Researcher: What surface does this 64-residue minibinder cover on its target, a PEGA domain-containing protein from Rhodobacterales?

Target sequence: MKASVLPPWDGKTVPSGQQCKLHGGNGATPPIKVTGLPAGTRWIVIEFNDKSYSPLSTNGGHGKIGFPASGTTATLPSVPGMTAKLPGGAVVVAKARSSGRYASPGYLPPCSGGKGNRYSADVKALDANSKVLEKVTISIGRY

Starting binder: QTLRERLREALRRLVGSDAEEEVFERTLSELEAIFRRHPIRDAERYFNDPDALKALLDEFHEGH

Modeller: Mostly loops. The binder's helices lie against target S52, Y53, S54 and P55 and reach R97 and S99. Its tail runs past target R101, Y102 and K115, and its E20 pairs with target R118 on a strand. All structures and outcomes here are computed, so experiments might show something different.

Researcher: What does V23→A do in the binder's second helix?

Modeller: It is predicted to bind better and becomes the running best. Valine rests against target S52, Y53 and S54, whereas alanine touches only S52. Binder A19 gains contact with target S54, though binder D58 loses its hydrogen bond to Y53. A smaller side chain may let the helix sit more comfortably.

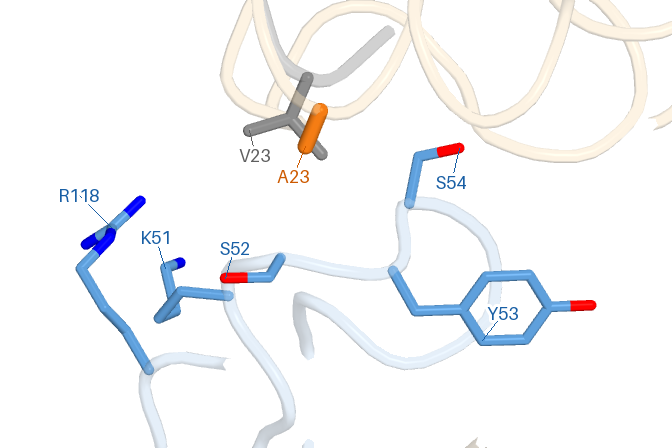
V23→A near target S52, Y53 and S54, with the old side chain gray, the new one orange and target residues blue. In every panel, a dashed line is a polar contact in that particular model; the discussion ignores those that don't recur across predictions.

Researcher: And E62→D in the tail?

Modeller: The prediction is about the same, so E62 stays. Aspartate keeps the salt bridge to target R101 and the backbone hydrogen bond to K115, suggesting that the shorter acid can do the same job.

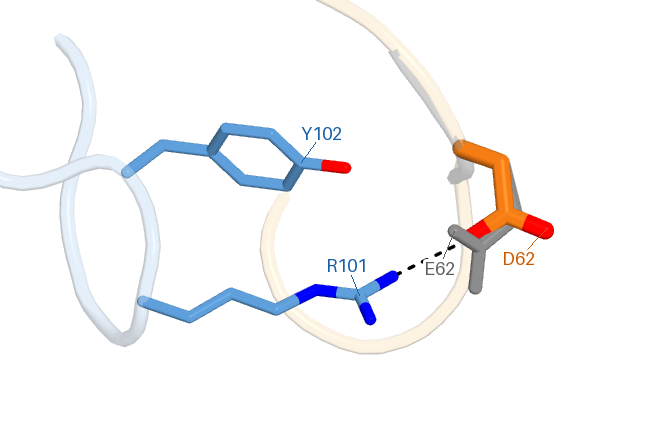
E62→D beside target R101 and Y102.

Researcher: What about its neighbor, H61→S?

Modeller: This design comes out ahead in the prediction and is carried forward. Serine touches target Y53 as histidine does, and its backbone now hydrogen-bonds to R101 and Y102. Binder R26 gains a bond to target N117, while binder E62 loses its salt bridge. Removing the ring plausibly lets the tail's backbone approach the target.

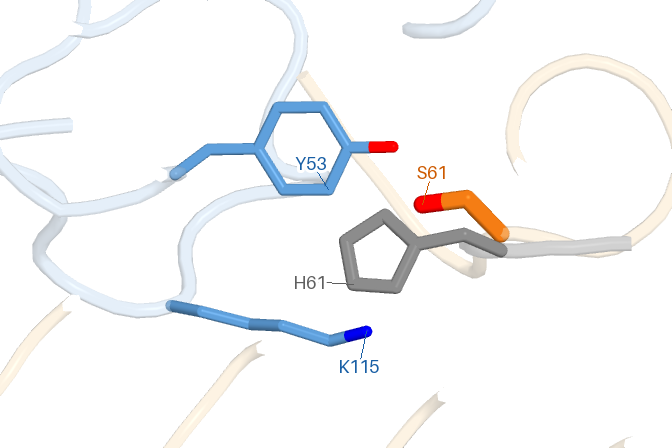
H61→S with target Y53 and K115.

Researcher: How does D58→S fare in the fourth helix?

Modeller: It is computed to be unfavorable, so D58 stays. Aspartate nestles against target S99 and hydrogen-bonds to both its backbone and side chain. Serine keeps only the side-chain bond, and binder K54 stops resting against target R97. The small hydroxyl seems to hold this loop less well than a carboxylate.

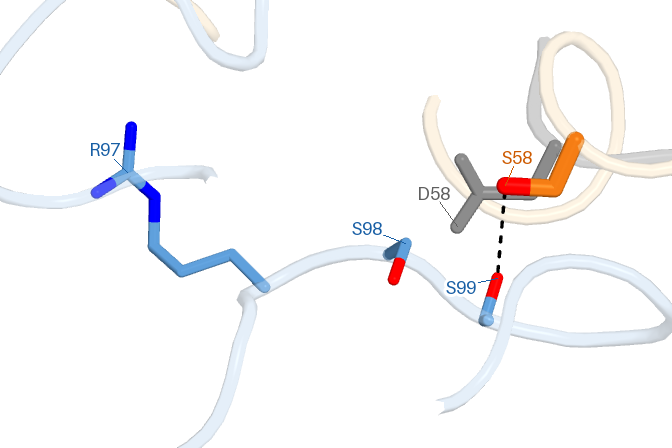
D58→S beside target R97, S98 and S99.

Researcher: And P50→S in the same helix?

Modeller: Predicted binding hardly changes, and the swap is not kept. Neither residue has a lasting contact with the target, which probably explains the indifference.

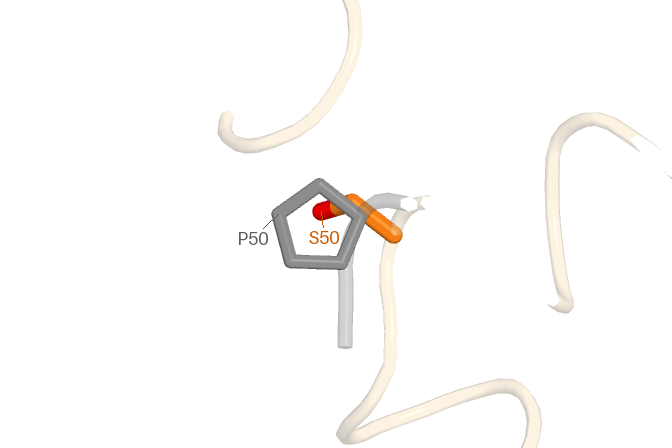
P50→S, with no target residue near enough to show.

Researcher: What happens with A23→V on the running best?

Modeller: It is predicted to bind far worse, so alanine stays. Valine reaches beyond target S52 to K51, Y53 and S54, but binder R26, K54 and S61 lose contacts with target N117, R97 and Y53, respectively. Its branched bulk appears to gain local contact at the expense of the wider fit.

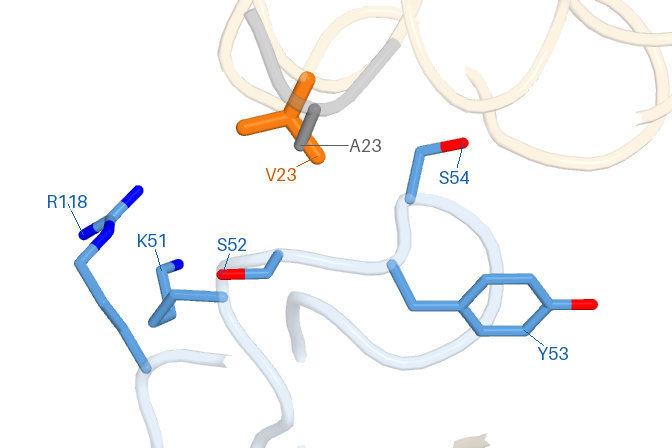
A23→V among target K51, S52, Y53 and S54.

Researcher: And A23→L?

Modeller: Leucine comes out far behind in the prediction and is dropped. It adds contact with target Y53 and S54, but binder E20 loses its salt bridge to R118, and binder A19 leaves S54. I infer that the longer side chain pushes the neighboring binder loop out of place.

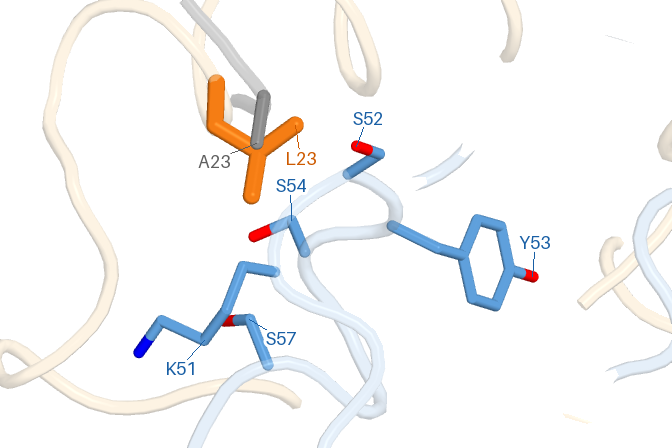
A23→L near target S52, Y53 and S54.

Researcher: What about V15→S in the first helix together with G63→F in the tail?

Modeller: The pair is computed to be roughly neutral, and neither is kept. S15 trades valine's contact with target P55 for a hydrogen bond to S54. F63 lies against target Y53 and K115 but lacks glycine's backbone bond to Y102. Gains and losses may cancel, though the separate effects are unknown.

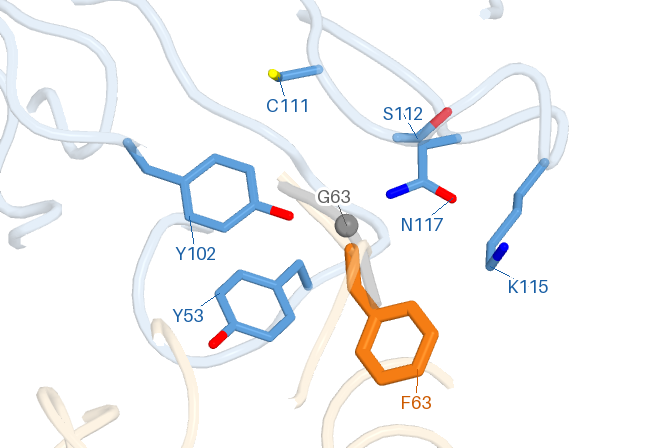
G63→F with target Y53, Y102 and K115.

Researcher: What does S61→G do?

Modeller: It comes out about level in the prediction, so serine stays. Glycine keeps the backbone bond to target R101 while losing the bond to Y102 and the contact with Y53. Since glycine has no hydroxyl, serine's advantage over histidine probably lies in being small.

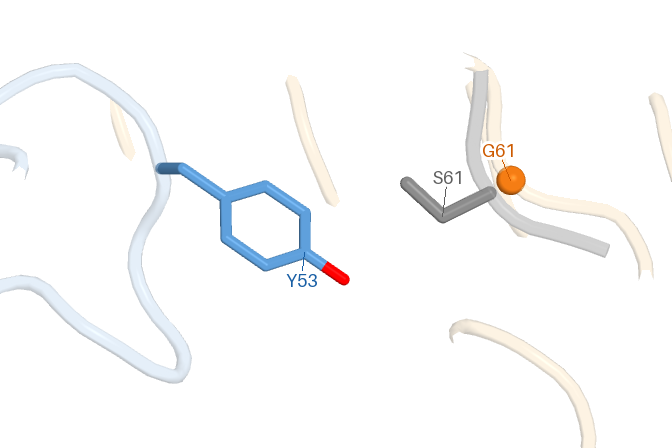
S61→G beside target Y53.

Researcher: And L57→K in the fourth helix?

Modeller: That is computed to be strongly unfavorable, and leucine remains. Leucine only grazes target Y53 and P55. Lysine leans on Y53, while binder T27 loses its bond to the backbone of target S54. Placing a charge beside these rings may cost hydration and disturb the fit nearby.

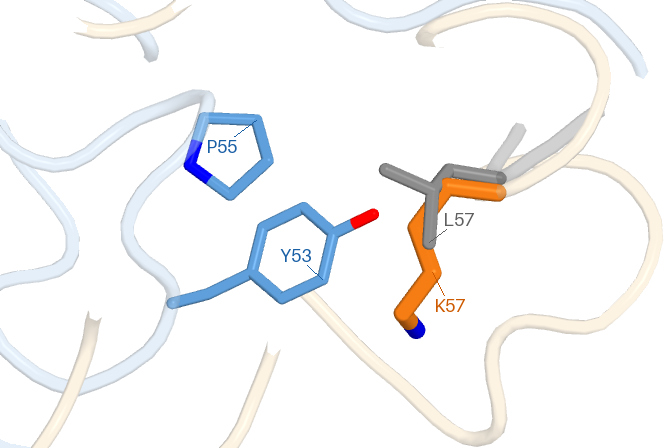
L57→K near target Y53 and P55.

Researcher: How about E20→N, in the loop before the second helix?

Modeller: The design is predicted to bind much worse and is set aside. Glutamate forms a salt bridge with target R118, whereas the shorter, neutral asparagine finds no stable partner. Binder A19 and R26 also lose their contacts with target S54 and N117. The charge pair likely anchors this edge of the interface.

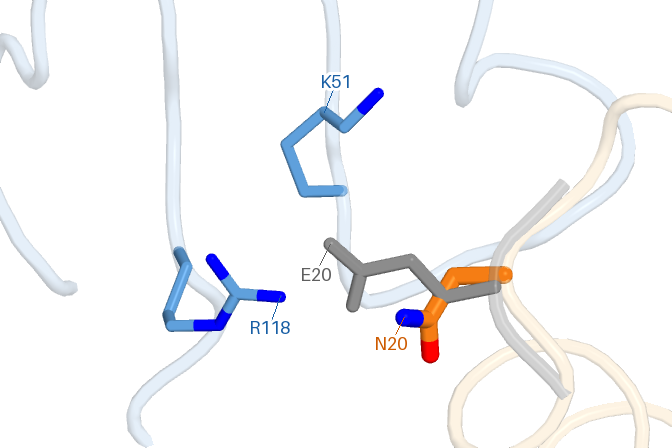
E20→N with target K51 and R118.

Researcher: What do E62→D and H64→Y do together in the tail?

Modeller: They are predicted to bind better, and both join the running best. Either acid at binder position 62 just brushes the target. Y64 keeps histidine's contacts with target Y53, L56, Y102 and L108 and adds S98. Its backbone still bonds to target C111 and Y119, losing S112 but gaining target H62. The larger ring may fill this partly hydrophobic site better. E62→D alone is neutral in an earlier design, which hints at tyrosine, but that design has a different tail, so the credit stays with the pair.

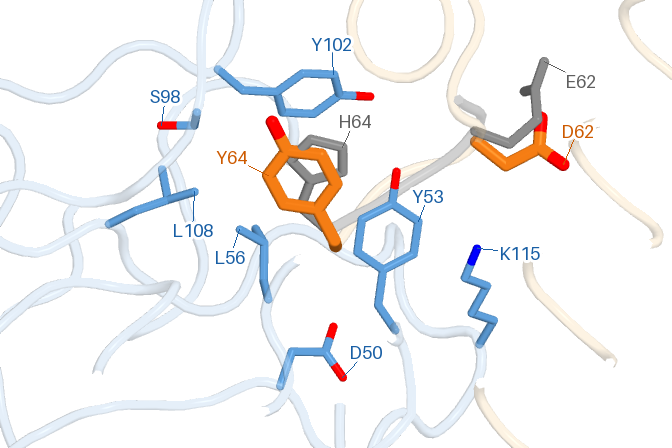
H64→Y and E62→D with target Y53, L56, S98, Y102, L108 and K115.

Researcher: What about A23→Q?

Modeller: It falls far behind in the prediction, so A23 stays. Alanine now touches target S52 and S54. Glutamine hydrogen-bonds to the S52 backbone but gives up S54, and binder D58 loses its bond to the backbone of target S99. Taken with valine and leucine, this suggests that size is the problem, whatever the polarity.

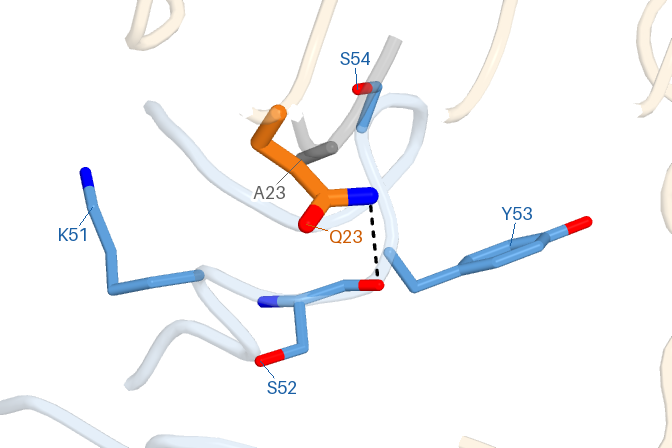
A23→Q beside target S52, Y53 and S54.

Researcher: And K54→L in the binder's fourth helix, combined with Y64→H?

Modeller: The combination is computed to be unfavorable and is not kept. Leucine touches target R97 but cannot make lysine's hydrogen bond to its backbone, and it loses P55. Histidine regains the backbone bond to target S112 while losing S98 and L108. Either swap, or both, could be responsible.

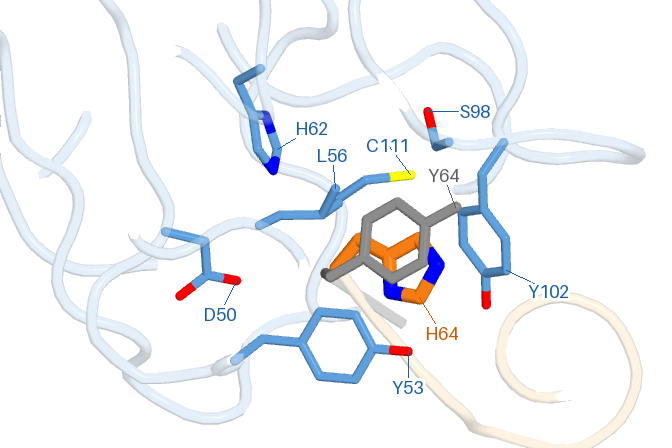
Y64→H among target Y53, L56, S98 and Y102.

Researcher: How does K54→I fare with D58→Q?

Modeller: This design is predicted to bind far worse, leaving the running best unchanged. Isoleucine loses lysine's hold on target P55 and R97. Glutamine keeps the bonds to target S99 and adds contacts with R97 and S98, yet binder A19, A23 and T27 all lose contacts with target S54. The local gains apparently cannot repay those losses, though neither swap can be blamed alone.

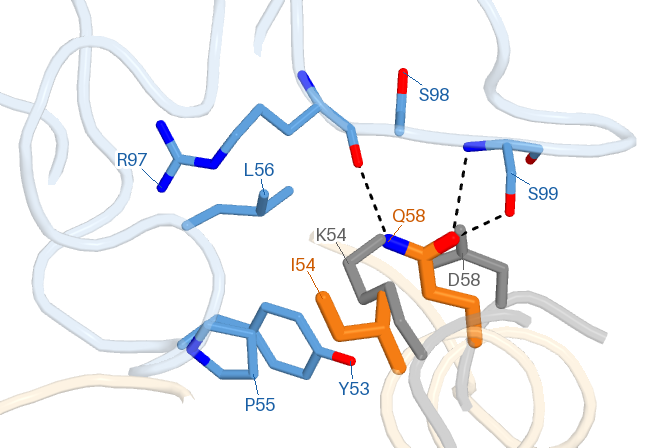
D58→Q and K54→I near target P55, R97, S98 and S99.

Researcher: What about V15→S with G63→T?

Modeller: The pair comes out far behind in the prediction and is dropped. S15 again exchanges target P55 for a hydrogen bond to S54. T63 replaces glycine's backbone bond to target K115 with contacts to Y53 and K115 and a bond to N117. Binder K54 also leaves target P55. The contacts don't clearly explain why this pair costs so much more than the phenylalanine pair, and the parent designs differ too.

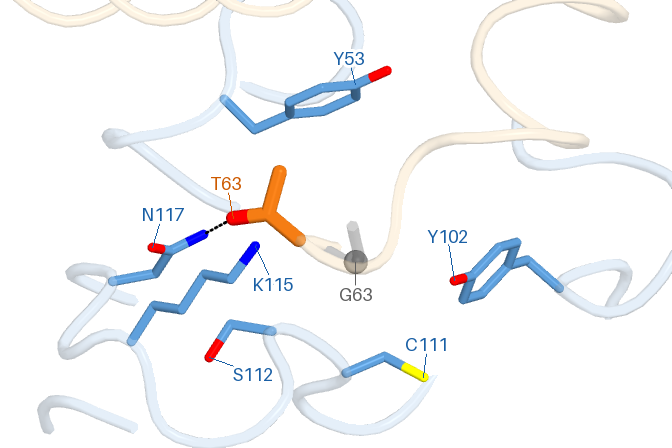
G63→T with target Y53, K115 and N117.

Researcher: And L57→F?

Modeller: It is computed to be highly unfavorable, so L57 stays. Phenylalanine presses on target Y53 and P55, which leucine only skims, and binder A23 loses target S54. Crowding is possible, but these modest contact changes don't account for so large a drop.

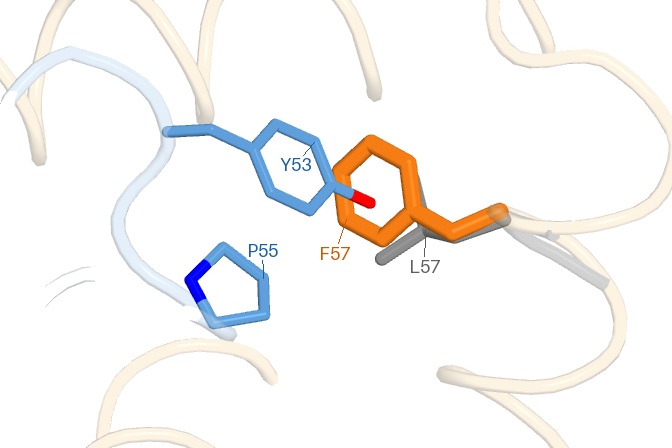
L57→F beside target Y53 and P55.

Researcher: What does T27→L do in the second helix?

Modeller: It is predicted to bind worse and is not kept. Threonine hydrogen-bonds to the backbone and side chain of target S54 while touching P55. Leucine keeps P55 and adds Y53, but has no hydroxyl for those bonds. Their loss seems to outweigh both the added contact and a new salt bridge between binder D62 and target K115.

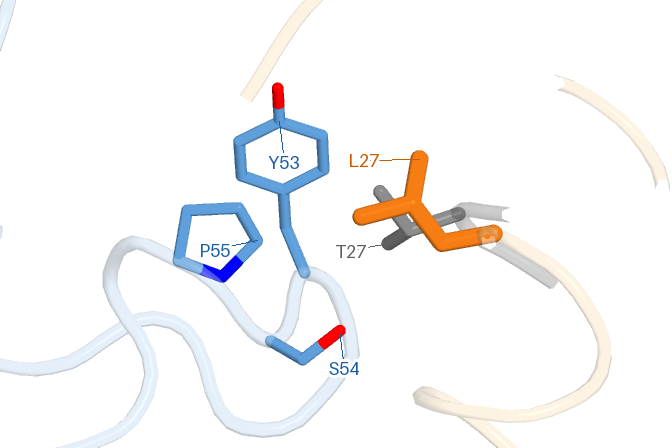
T27→L near target Y53, S54 and P55.

Researcher: Which design is best overall?

Modeller: The one carrying V23→A, H61→S, E62→D and H64→Y. It is predicted to bind far better than the start, and its interface is modelled with confidence.

Final binder: QTLRERLREALRRLVGSDAEEEAFERTLSELEAIFRRHPIRDAERYFNDPDALKALLDEFSDGY

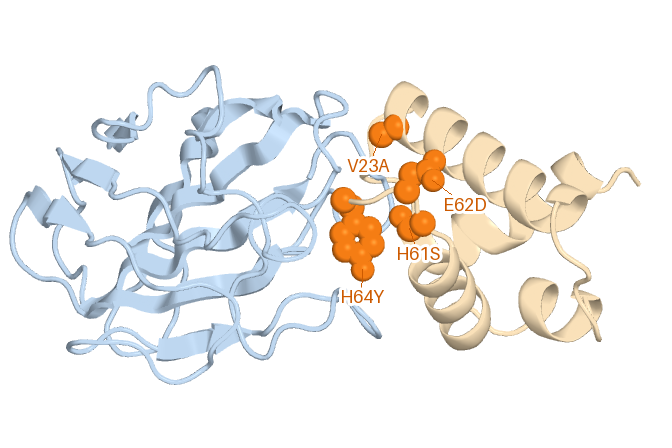
The whole final complex, with the target pale blue, the binder pale orange and side chains that differ from the start as orange spheres.

Researcher: So what does this target want from a binder?

Modeller: The predictions favor well-placed polar groups: binder E20 for target R118, the hydroxyl of binder T27 for target S54, and the carboxylate of binder D58 for target S99. In the tail, they favor a small residue at 61 and probably tyrosine at 64, whose ring sits among target Y53, L56, Y102 and L108. Either acid appears acceptable at 62. Binder V15, K54 and G63 are sensible to retain, though the evidence for them comes only from paired swaps.

Facing the target loop from S52 to P55, the predictions favor alanine at binder position 23 and a lightly touching leucine at 57. They argue against bulk at 23, lysine or phenylalanine at 57, and any extra local contact that costs the surrounding hydrogen bonds or the salt bridge to R118.